# Nanobody mutations against a DUF86 domain-containing protein

The target is a DUF86 domain-containing protein from a Chloroflexia bacterium.

Target sequence: MSDAGAAGRYIQDKVSGRTIDDYRRDEDLRLIVERKFEVIGESIVRIRDHDPVTVARITDFQKIIGLRNVLAHAYEDVAAEQMWATIQDSLPRLIAEVRDILADDEPEGP

Starting nanobody, numbered sequentially along its chain: QVQLQESGGGLVQAGGSLRLSCAASGTVYRIKTGGWYRQAPGKEREFVATILRSGSPKYADSVKGRFTISRDNAKNTVYLQMNSLKPEDTAVYYCAVNARTRLNLRESYLYWGQGTQVTVSS

A model of the two together, with the target as the first chain:
Amino acid sequence: MSDAGAAGRYIQDKVSGRTIDDYRRDEDLRLIVERKFEVIGESIVRIRDHDPVTVARITDFQKIIGLRNVLAHAYEDVAAEQMWATIQDSLPRLIAEVRDILADDEPEGP
Amino acid sequence: QVQLQESGGGLVQAGGSLRLSCAASGTVYRIKTGGWYRQAPGKEREFVATILRSGSPKYADSVKGRFTISRDNAKNTVYLQMNSLKPEDTAVYYCAVNARTRLNLRESYLYWGQGTQVTVSS
Repeated sequence: MSDAGAAGRYIQDKVSGRTIDDYRRDEDLRLIVERKFEVIGESIVRIRDHDPVTVARITDFQKIIGLRNVLAHAYEDVAAEQMWATIQDSLPRLIAEVRDILADDEPEGP
Repeated sequence: QVQLQESGGGLVQAGGSLRLSCAASGTVYRIKTGGWYRQAPGKEREFVATILRSGSPKYADSVKGRFTISRDNAKNTVYLQMNSLKPEDTAVYYCAVNARTRLNLRESYLYWGQGTQVTVSS
């Protein structure tokens, strides 16, 4: 889960101050963002079967997991719009939800 | 070994209330995350509510404002207060906890309760 938090903050930092038009024009930015969302999705999948009660804390986890399918099958313009919408509509909440999960997962007690 | 004892289910009229309890016993050191799921006949099991060790709750949209999840860490117990019940809430309710035991403080494991029936009549 810490991988998901770090990847999410990285995306948020890289898109700070940018617009969807900036995102469409910058192939390197799109590739970085796409890779980081894959890291997030893989992190969620790894724990989904072990800890469904914790994964349920991530409001949009199905959307995040499904982004790989969007990237594999959608036209580039459609994929860019869906990725940008996810960044704006879902990513800040994902970061906060992951942070809360990690803060609650303290080291084993004495 | 961890054992989950669910209680508080039953038959209630629409608009009524029930309180479910899920007491973890055995070698439980700490419930990390607790939650409730439900399964109605002919439907897949669905998420109802979760609660973090800190007490921070999260709810499915279908129960927000009507259900309240809580916990008593001293008793290793998770509760679900169900108010303004509707016939659509009829289901078997399952407690699920991710918990650490005194036998392995480094890892937590998922445990499920046996389920308790909730029936809401119109």

All structures and binding outcomes here are computed predictions, not measurements.

1. Is the nanobody with Thr33→Glu predicted to bind worse than the starting design? Yes, worse. In the binder's CDR1 loop, Thr33 rests against target Val53 and hydrogen-bonds to target Thr54. With glutamate, the binder cannot be placed reliably, perhaps because a charged group sits poorly beside the nonpolar valine. The starting design stays.

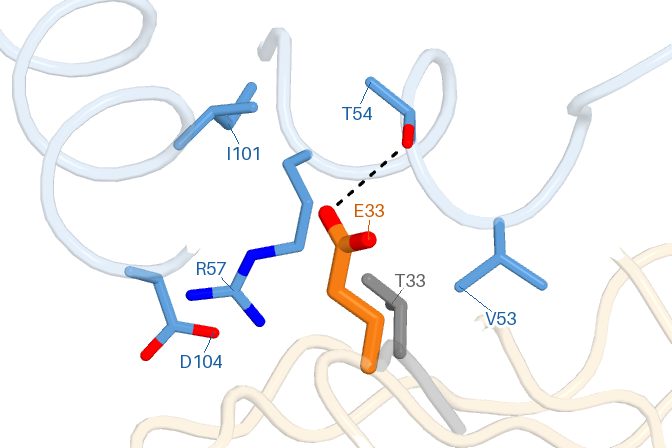
Thr33→Glu near target Val53, Thr54 and Arg57, with the old side chain gray, the new one orange and target residues blue. These views use one predicted model apiece and draw its polar contacts as dashes; the text follows the consensus of the predictions, so the two can differ.

2. How is Leu52→Tyr expected to compare with the starting design? Binding is likely impaired. Binder Leu52, in CDR2, lies against target Arg57, Asp100 and Asp104. The tyrosine variant has no dependable modelled position, which suggests that the ring is too bulky for this spot. Leucine is kept.

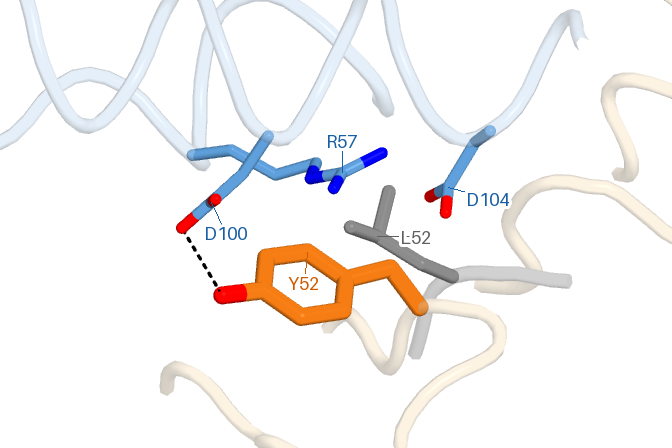
Leu52→Tyr beside target Arg57, Asp100 and Asp104.

3. Does Thr50→Asp weaken or strengthen predicted binding? It weakens it. Binder Thr50, in CDR2, touches target Val53 and hydrogen-bonds to target Arg57. Aspartate could in principle pair with that arginine, yet no convincing complex emerges. The cost of burying its charge may outweigh the attraction, and the mutation is dropped.

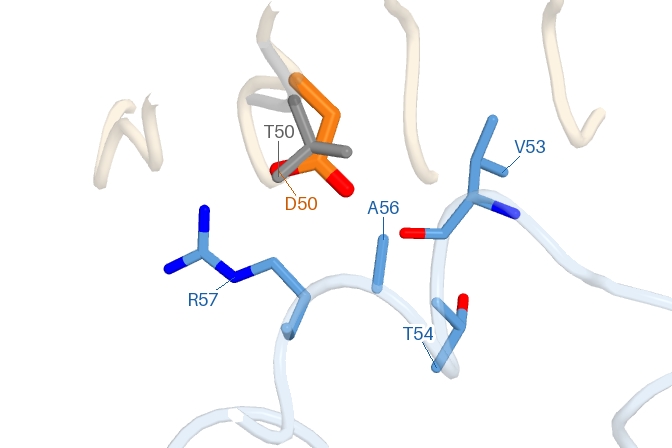
Thr50→Asp laid onto the earlier design's pose, with target Val53, Thr54, Ala56 and Arg57.

4. Suppose Leu110→Val is swapped in: would that be an upgrade for binding? Yes, a predicted upgrade. In CDR3, Leu110 leans on target Pro52, whereas the shorter valine meets target Asp51. Binder Asn98 gains a hydrogen bond to that aspartate, while binder Thr33 loses its bond to target Thr54. The smaller side chain may let CDR3 settle more comfortably against the target. This becomes the best design so far.

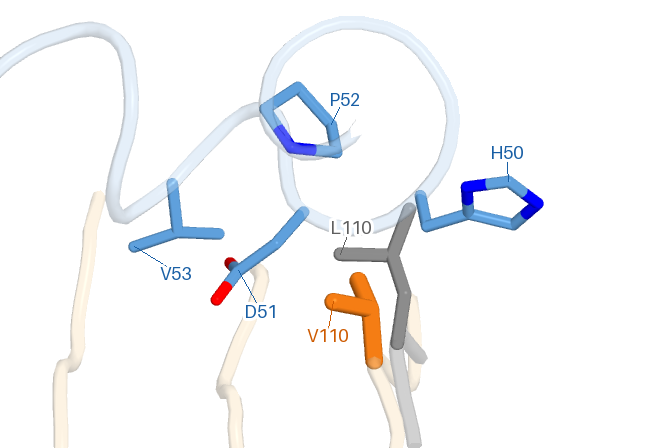
Leu110→Val with target His50, Asp51, Pro52 and Val53.

5. Does Asn98→Lys do anything to predicted binding? Not really, it is about neutral. Asn98, in CDR3, touches and hydrogen-bonds to target Asp51. Lysine stays against that residue, forms salt bridges with target Asp51 and Asp105, and hydrogen-bonds to target Thr54. CDR1 also gains contacts with target Asp104 and Glu108, but binder Thr50 loses its hydrogen bond to target Arg57. Gains and losses may cancel, and Asn98 stays.

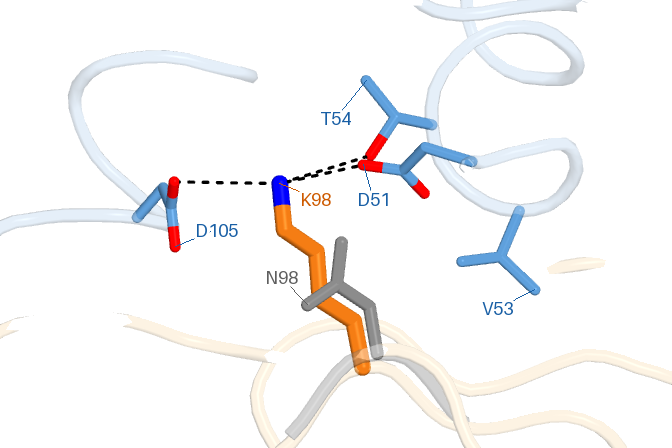
Asn98→Lys among target Asp51, Val53, Thr54 and Asp105.

6. Is binding preserved with Thr50→Ala? No, it is predicted to fall below that of the best design so far. Alanine lacks the hydroxyl of binder Thr50, a residue that hydrogen-bonds to target Arg57, and the binder's placement becomes uncertain. Since aspartate also does worse, the position may need threonine's shape and uncharged polarity together. Thr50 is retained.

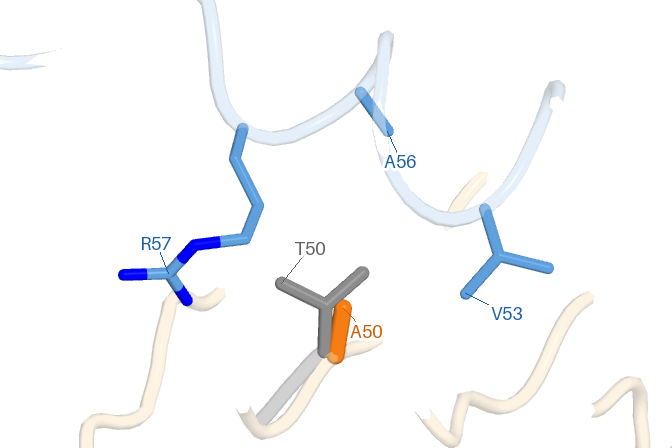
Thr50→Ala next to target Val53, Ala56 and Arg57.

7. Is the Asn98→Leu/Ala99→Val/Val110→Leu variant expected to bind worse? Yes, worse. In CDR3, Asn98 and Val110 both contact target Asp51, while Ala99 has no steady partner. The variant gives no trustworthy complex. Removing a polar partner for the aspartate and undoing step 4 could each hurt, but their effects cannot be separated from the change at position 99. None is carried forward.

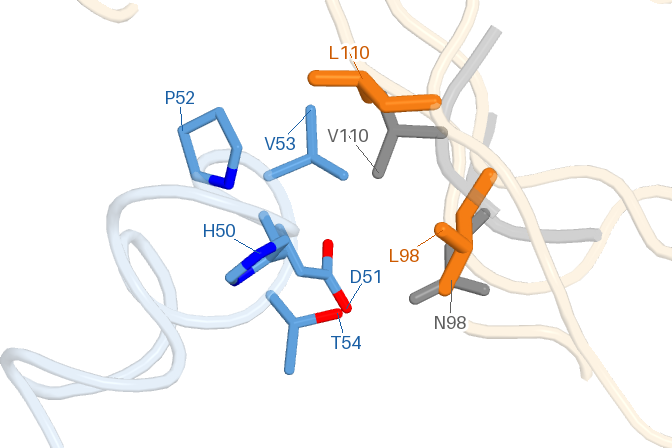
Asn98→Leu/Val110→Leu with target Asp51, Pro52, Val53 and Thr54.

8. What is the expected outcome of Ser56→Asn relative to the best design so far? Binding is likely comparable. Ser56, in CDR2, hydrogen-bonds to target Arg57 through both backbone and side chain. Asparagine keeps only the backbone bond, so the serine hydroxyl appears to add little. The design keeps Ser56.

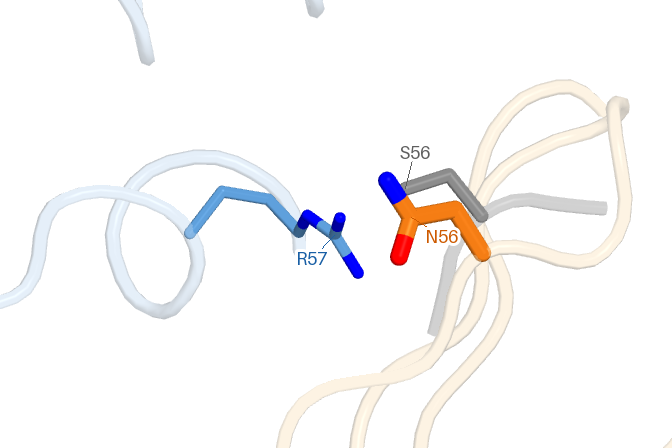
Ser56→Asn beside target Arg57.

9. Does Leu52→Phe strengthen or weaken modelled binding? It weakens it greatly. Leucine's fit against target Arg57, Asp100 and Asp104 gives way to a complex that cannot be modelled with confidence. Phenylalanine lacks tyrosine's hydroxyl, so the large, rigid ring they share is the likelier problem. Leu52 stays.

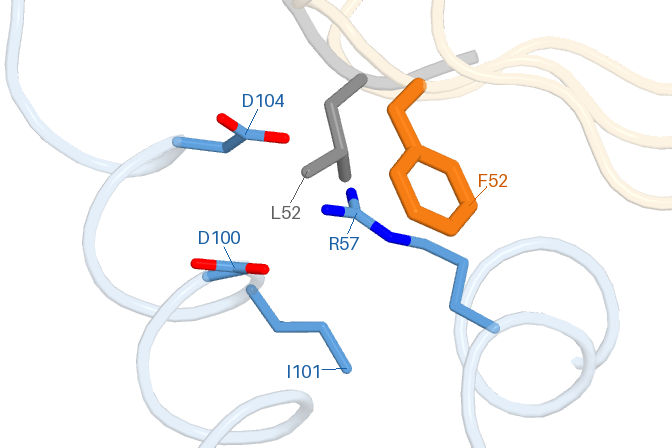
Leu52→Phe with target Arg57, Asp100, Ile101 and Asp104.

10. Would swapping in Thr33→Ile be an upgrade for binding? Yes, a computed upgrade. Since step 4, binder Thr33 only touches target Val53. Isoleucine keeps that contact and also reaches target Thr54 and Arg57, although binder Asn98 loses its packing against target Asp51. Isoleucine branches like threonine but is larger and nonpolar, which probably suits the carbon-rich parts of these target side chains. Ile33 joins Val110 in the best design so far.

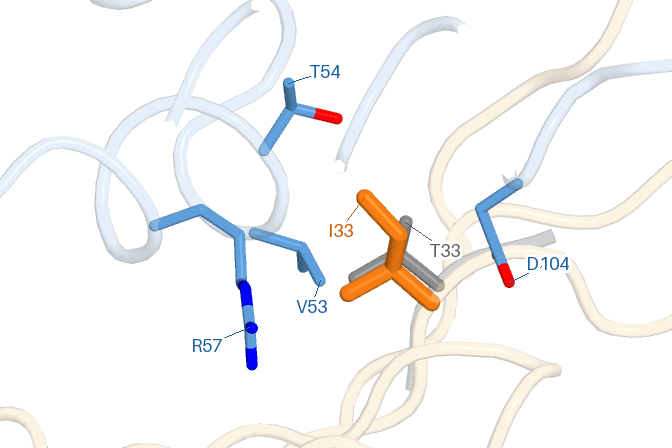
Thr33→Ile with target Val53, Thr54, Arg57 and Asp104.

11. Does Ala96→Asp have any effect on binding? Yes, it is predicted to weaken it sharply. Ala96, at the base of CDR3, only grazes target Val53, and with aspartate the binder finds no clear position. A faint contact need not mean spare room: the carboxylate may be forced against the valine and away from water. Alanine remains.

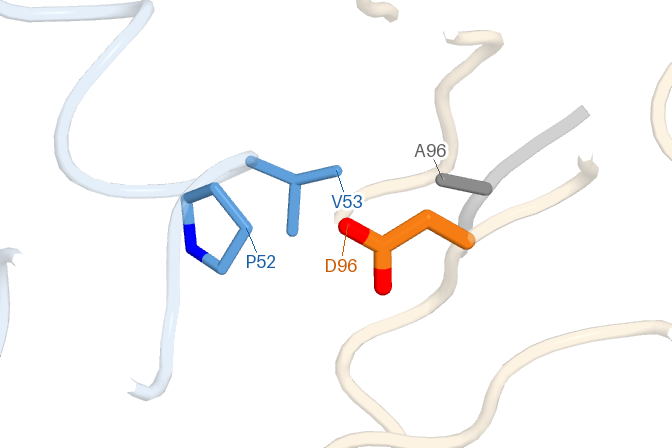
Ala96→Asp near target Pro52 and Val53.

12. Does binding hold up with Asn98→Tyr? No, predicted binding is much reduced. Binder Asn98 hydrogen-bonds to target Asp51, while the tyrosine variant yields no reliable arrangement. Lysine is tolerated in step 5, so length alone seems an unlikely cause, and a broad, stiff ring may not fit where a flexible chain can. The mutation is discarded.

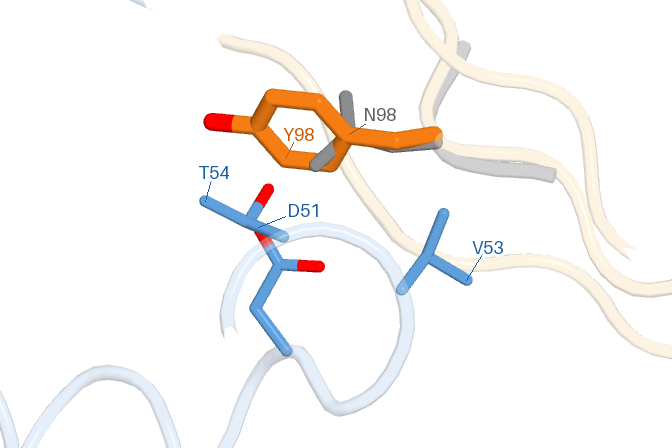
Asn98→Tyr with target Asp51, Val53 and Thr54.

13. With Ile33 and Val110 now in the binder, is Leu52→Tyr predicted to make binding worse? Yes, far worse. Leucine still lies against target Arg57, Asp100 and Asp104, and tyrosine again leaves the complex unresolved. The improvements elsewhere apparently make no room for a ring, so Leu52 stays.

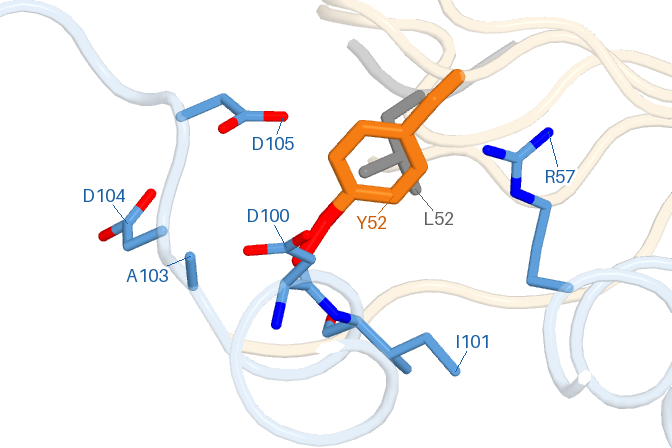
Leu52→Tyr amid target Arg57, Asp100, Ile101, Ala103, Asp104 and Asp105.

14. How is Ser56→Asn expected to fare now that the binder carries Ile33? Binding is likely comparable again. The backbone hydrogen bond to target Arg57 survives, the side-chain bond goes, and binder Leu52 slips away from target Asp100. The repeat suggests that position 56 works mainly through its backbone. Serine is kept.

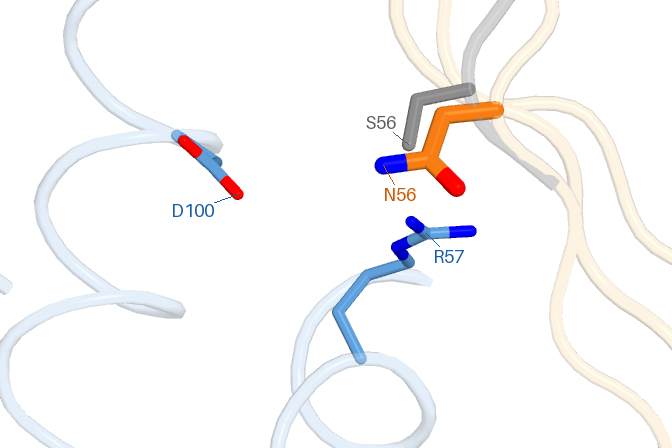
Ser56→Asn with target Arg57 and Asp100.

15. Does Leu52→Asn weaken or strengthen predicted binding? Neither, it is about steady. Asparagine keeps leucine's contact with target Arg57 but not those with target Asp100 and Asp104. Binder Arg53 and Ser54 lose backbone hydrogen bonds to target Asp104, and binder Ser56 loses its side-chain bond to the arginine. A new bond from binder Arg100 to the backbone of target Asp105 hardly explains why so much loss is tolerated. Size may matter more than hydrophobicity here. Leu52 remains.

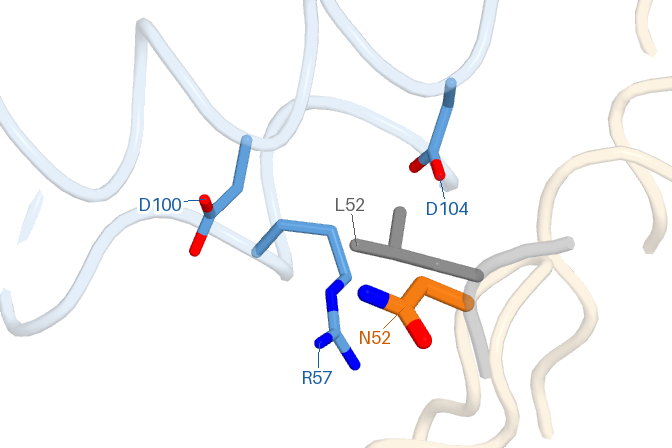
Leu52→Asn beside target Arg57, Asp100 and Asp104.

16. Suppose Ile33→Glu goes in: is that an upgrade for binding? No, a large predicted downgrade. Isoleucine covers target Val53, Thr54 and Arg57, whereas glutamate gives no credible binding position. As in step 1, the nearby arginine does not seem to make up for putting a charge on a largely nonpolar contact. Ile33 stays.

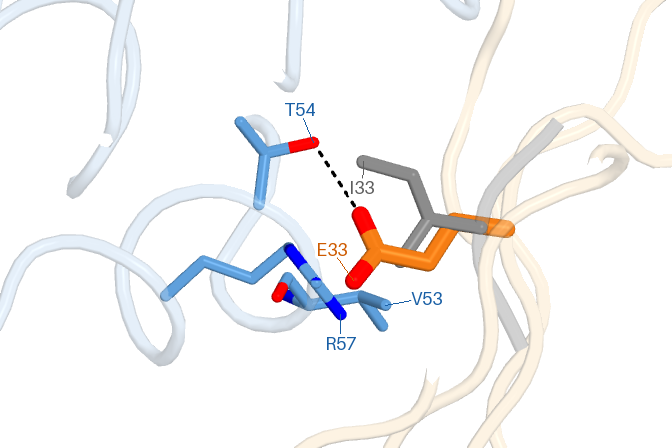
Ile33→Glu with target Val53, Thr54 and Arg57.

17. Does Arg30→Tyr/Gly34→Asn/Arg53→Ile change binding at all? Yes, it severely weakens predicted binding. In CDR1, Arg30 brushes target Glu106 and Glu108, and Gly34 just reaches target Val53. In CDR2, Arg53 hydrogen-bonds with target Asp104. The variant cannot be positioned with any certainty. Losing positive charge near acidic residues could be responsible, as could crowding where glycine was, but no mutation is tested alone. All are dropped.

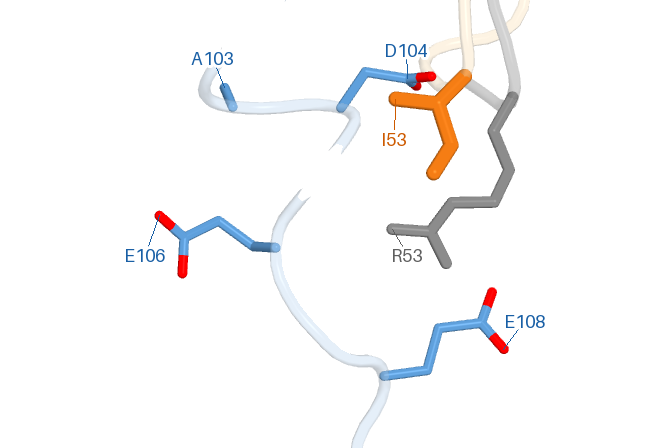
Arg53→Ile laid onto the earlier design's pose, with target Ala103, Asp104, Glu106 and Glu108.

18. Is binding preserved with Lys32→Asn/Asn98→Lys/Thr101→Ser? Preserved and improved, the prediction says. In CDR1, Asn32 gives up lysine's salt bridge to target Asp105 and only skims that residue and target Asp104. In CDR3, Lys98 replaces asparagine's hydrogen bond to target Asp51 with packing and a salt bridge, and hydrogen-bonds to target Thr54. Binder position 101 has no steady contact before or after. Binder Arg100 and Ser108 gain hydrogen bonds to target Asp105, and binder Val110 reaches target Val53. Meanwhile binder Ile33 leaves target Thr54, and binder Tyr37 and Ser54 lose hydrogen bonds to target Pro52 and Asp104, respectively. Asn98→Lys alone is neutral on an earlier design, so the credit belongs to the set, which is carried forward.

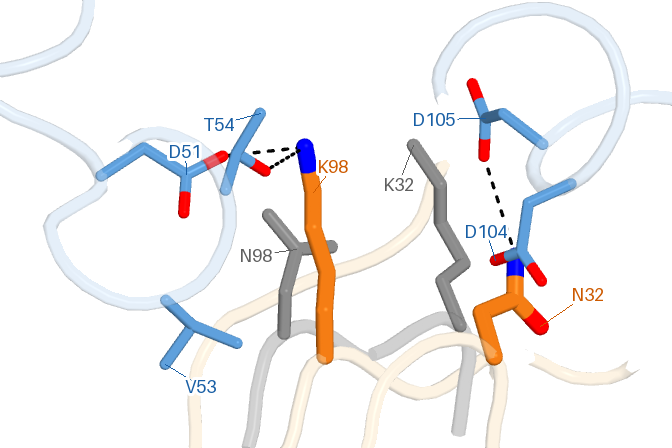
Lys32→Asn/Asn98→Lys with target Asp51, Val53, Thr54, Asp104 and Asp105.

The best design overall carries Lys32→Asn/Thr33→Ile/Asn98→Lys/Thr101→Ser/Leu110→Val. It is predicted to bind far better than the starting nanobody, with moderate confidence in the modelled interface.

Final sequence: QVQLQESGGGLVQAGGSLRLSCAASGTVYRINIGGWYRQAPGKEREFVATILRSGSPKYADSVKGRFTISRDNAKNTVYLQMNSLKPEDTAVYYCAVKARSRLNLRESYVYWGQGTQVTVSS

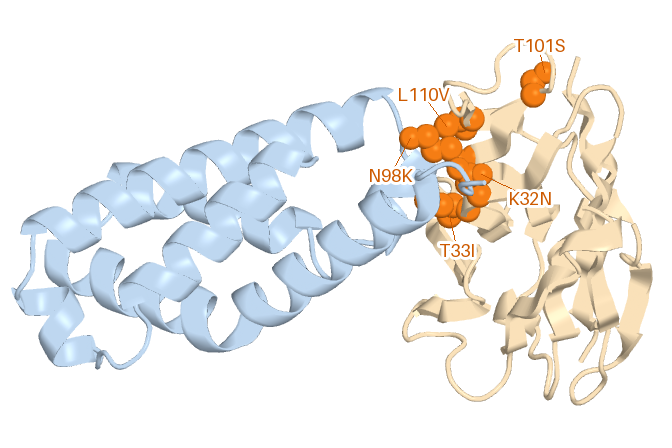
The whole final complex, with the target pale blue, the binder pale orange and side chains that differ from the start as orange spheres.

Around target Asp51, Val53 and Arg57, the predictions favor branched, nonpolar side chains: isoleucine at binder position 33 and valine at 110 each help as single mutations. Binder Phe47, never varied, rests on target Ala56. CDR2 gathers around target Arg57, with threonine preferred at position 50, a medium-sized residue such as leucine or asparagine at 52, and a backbone hydrogen bond from either serine or asparagine at 56.

Opposite the target's acidic residues, the predictions favor polar or positive partners. Binder position 98 accepts asparagine or lysine facing target Asp51. In the final model, binder Lys58 pairs with target Glu97, binder Arg100 and Ser108 hold target Asp105, binder Arg53 bonds to target Asp104 and Glu106, and binder Arg30 also reaches that glutamate, though none of these is tested alone.

The predictions argue against acidic side chains at binder positions 33, 50 and 96, all near target Val53, against aromatic rings at 52 and tyrosine at 98, and against trimming binder Thr50 to alanine.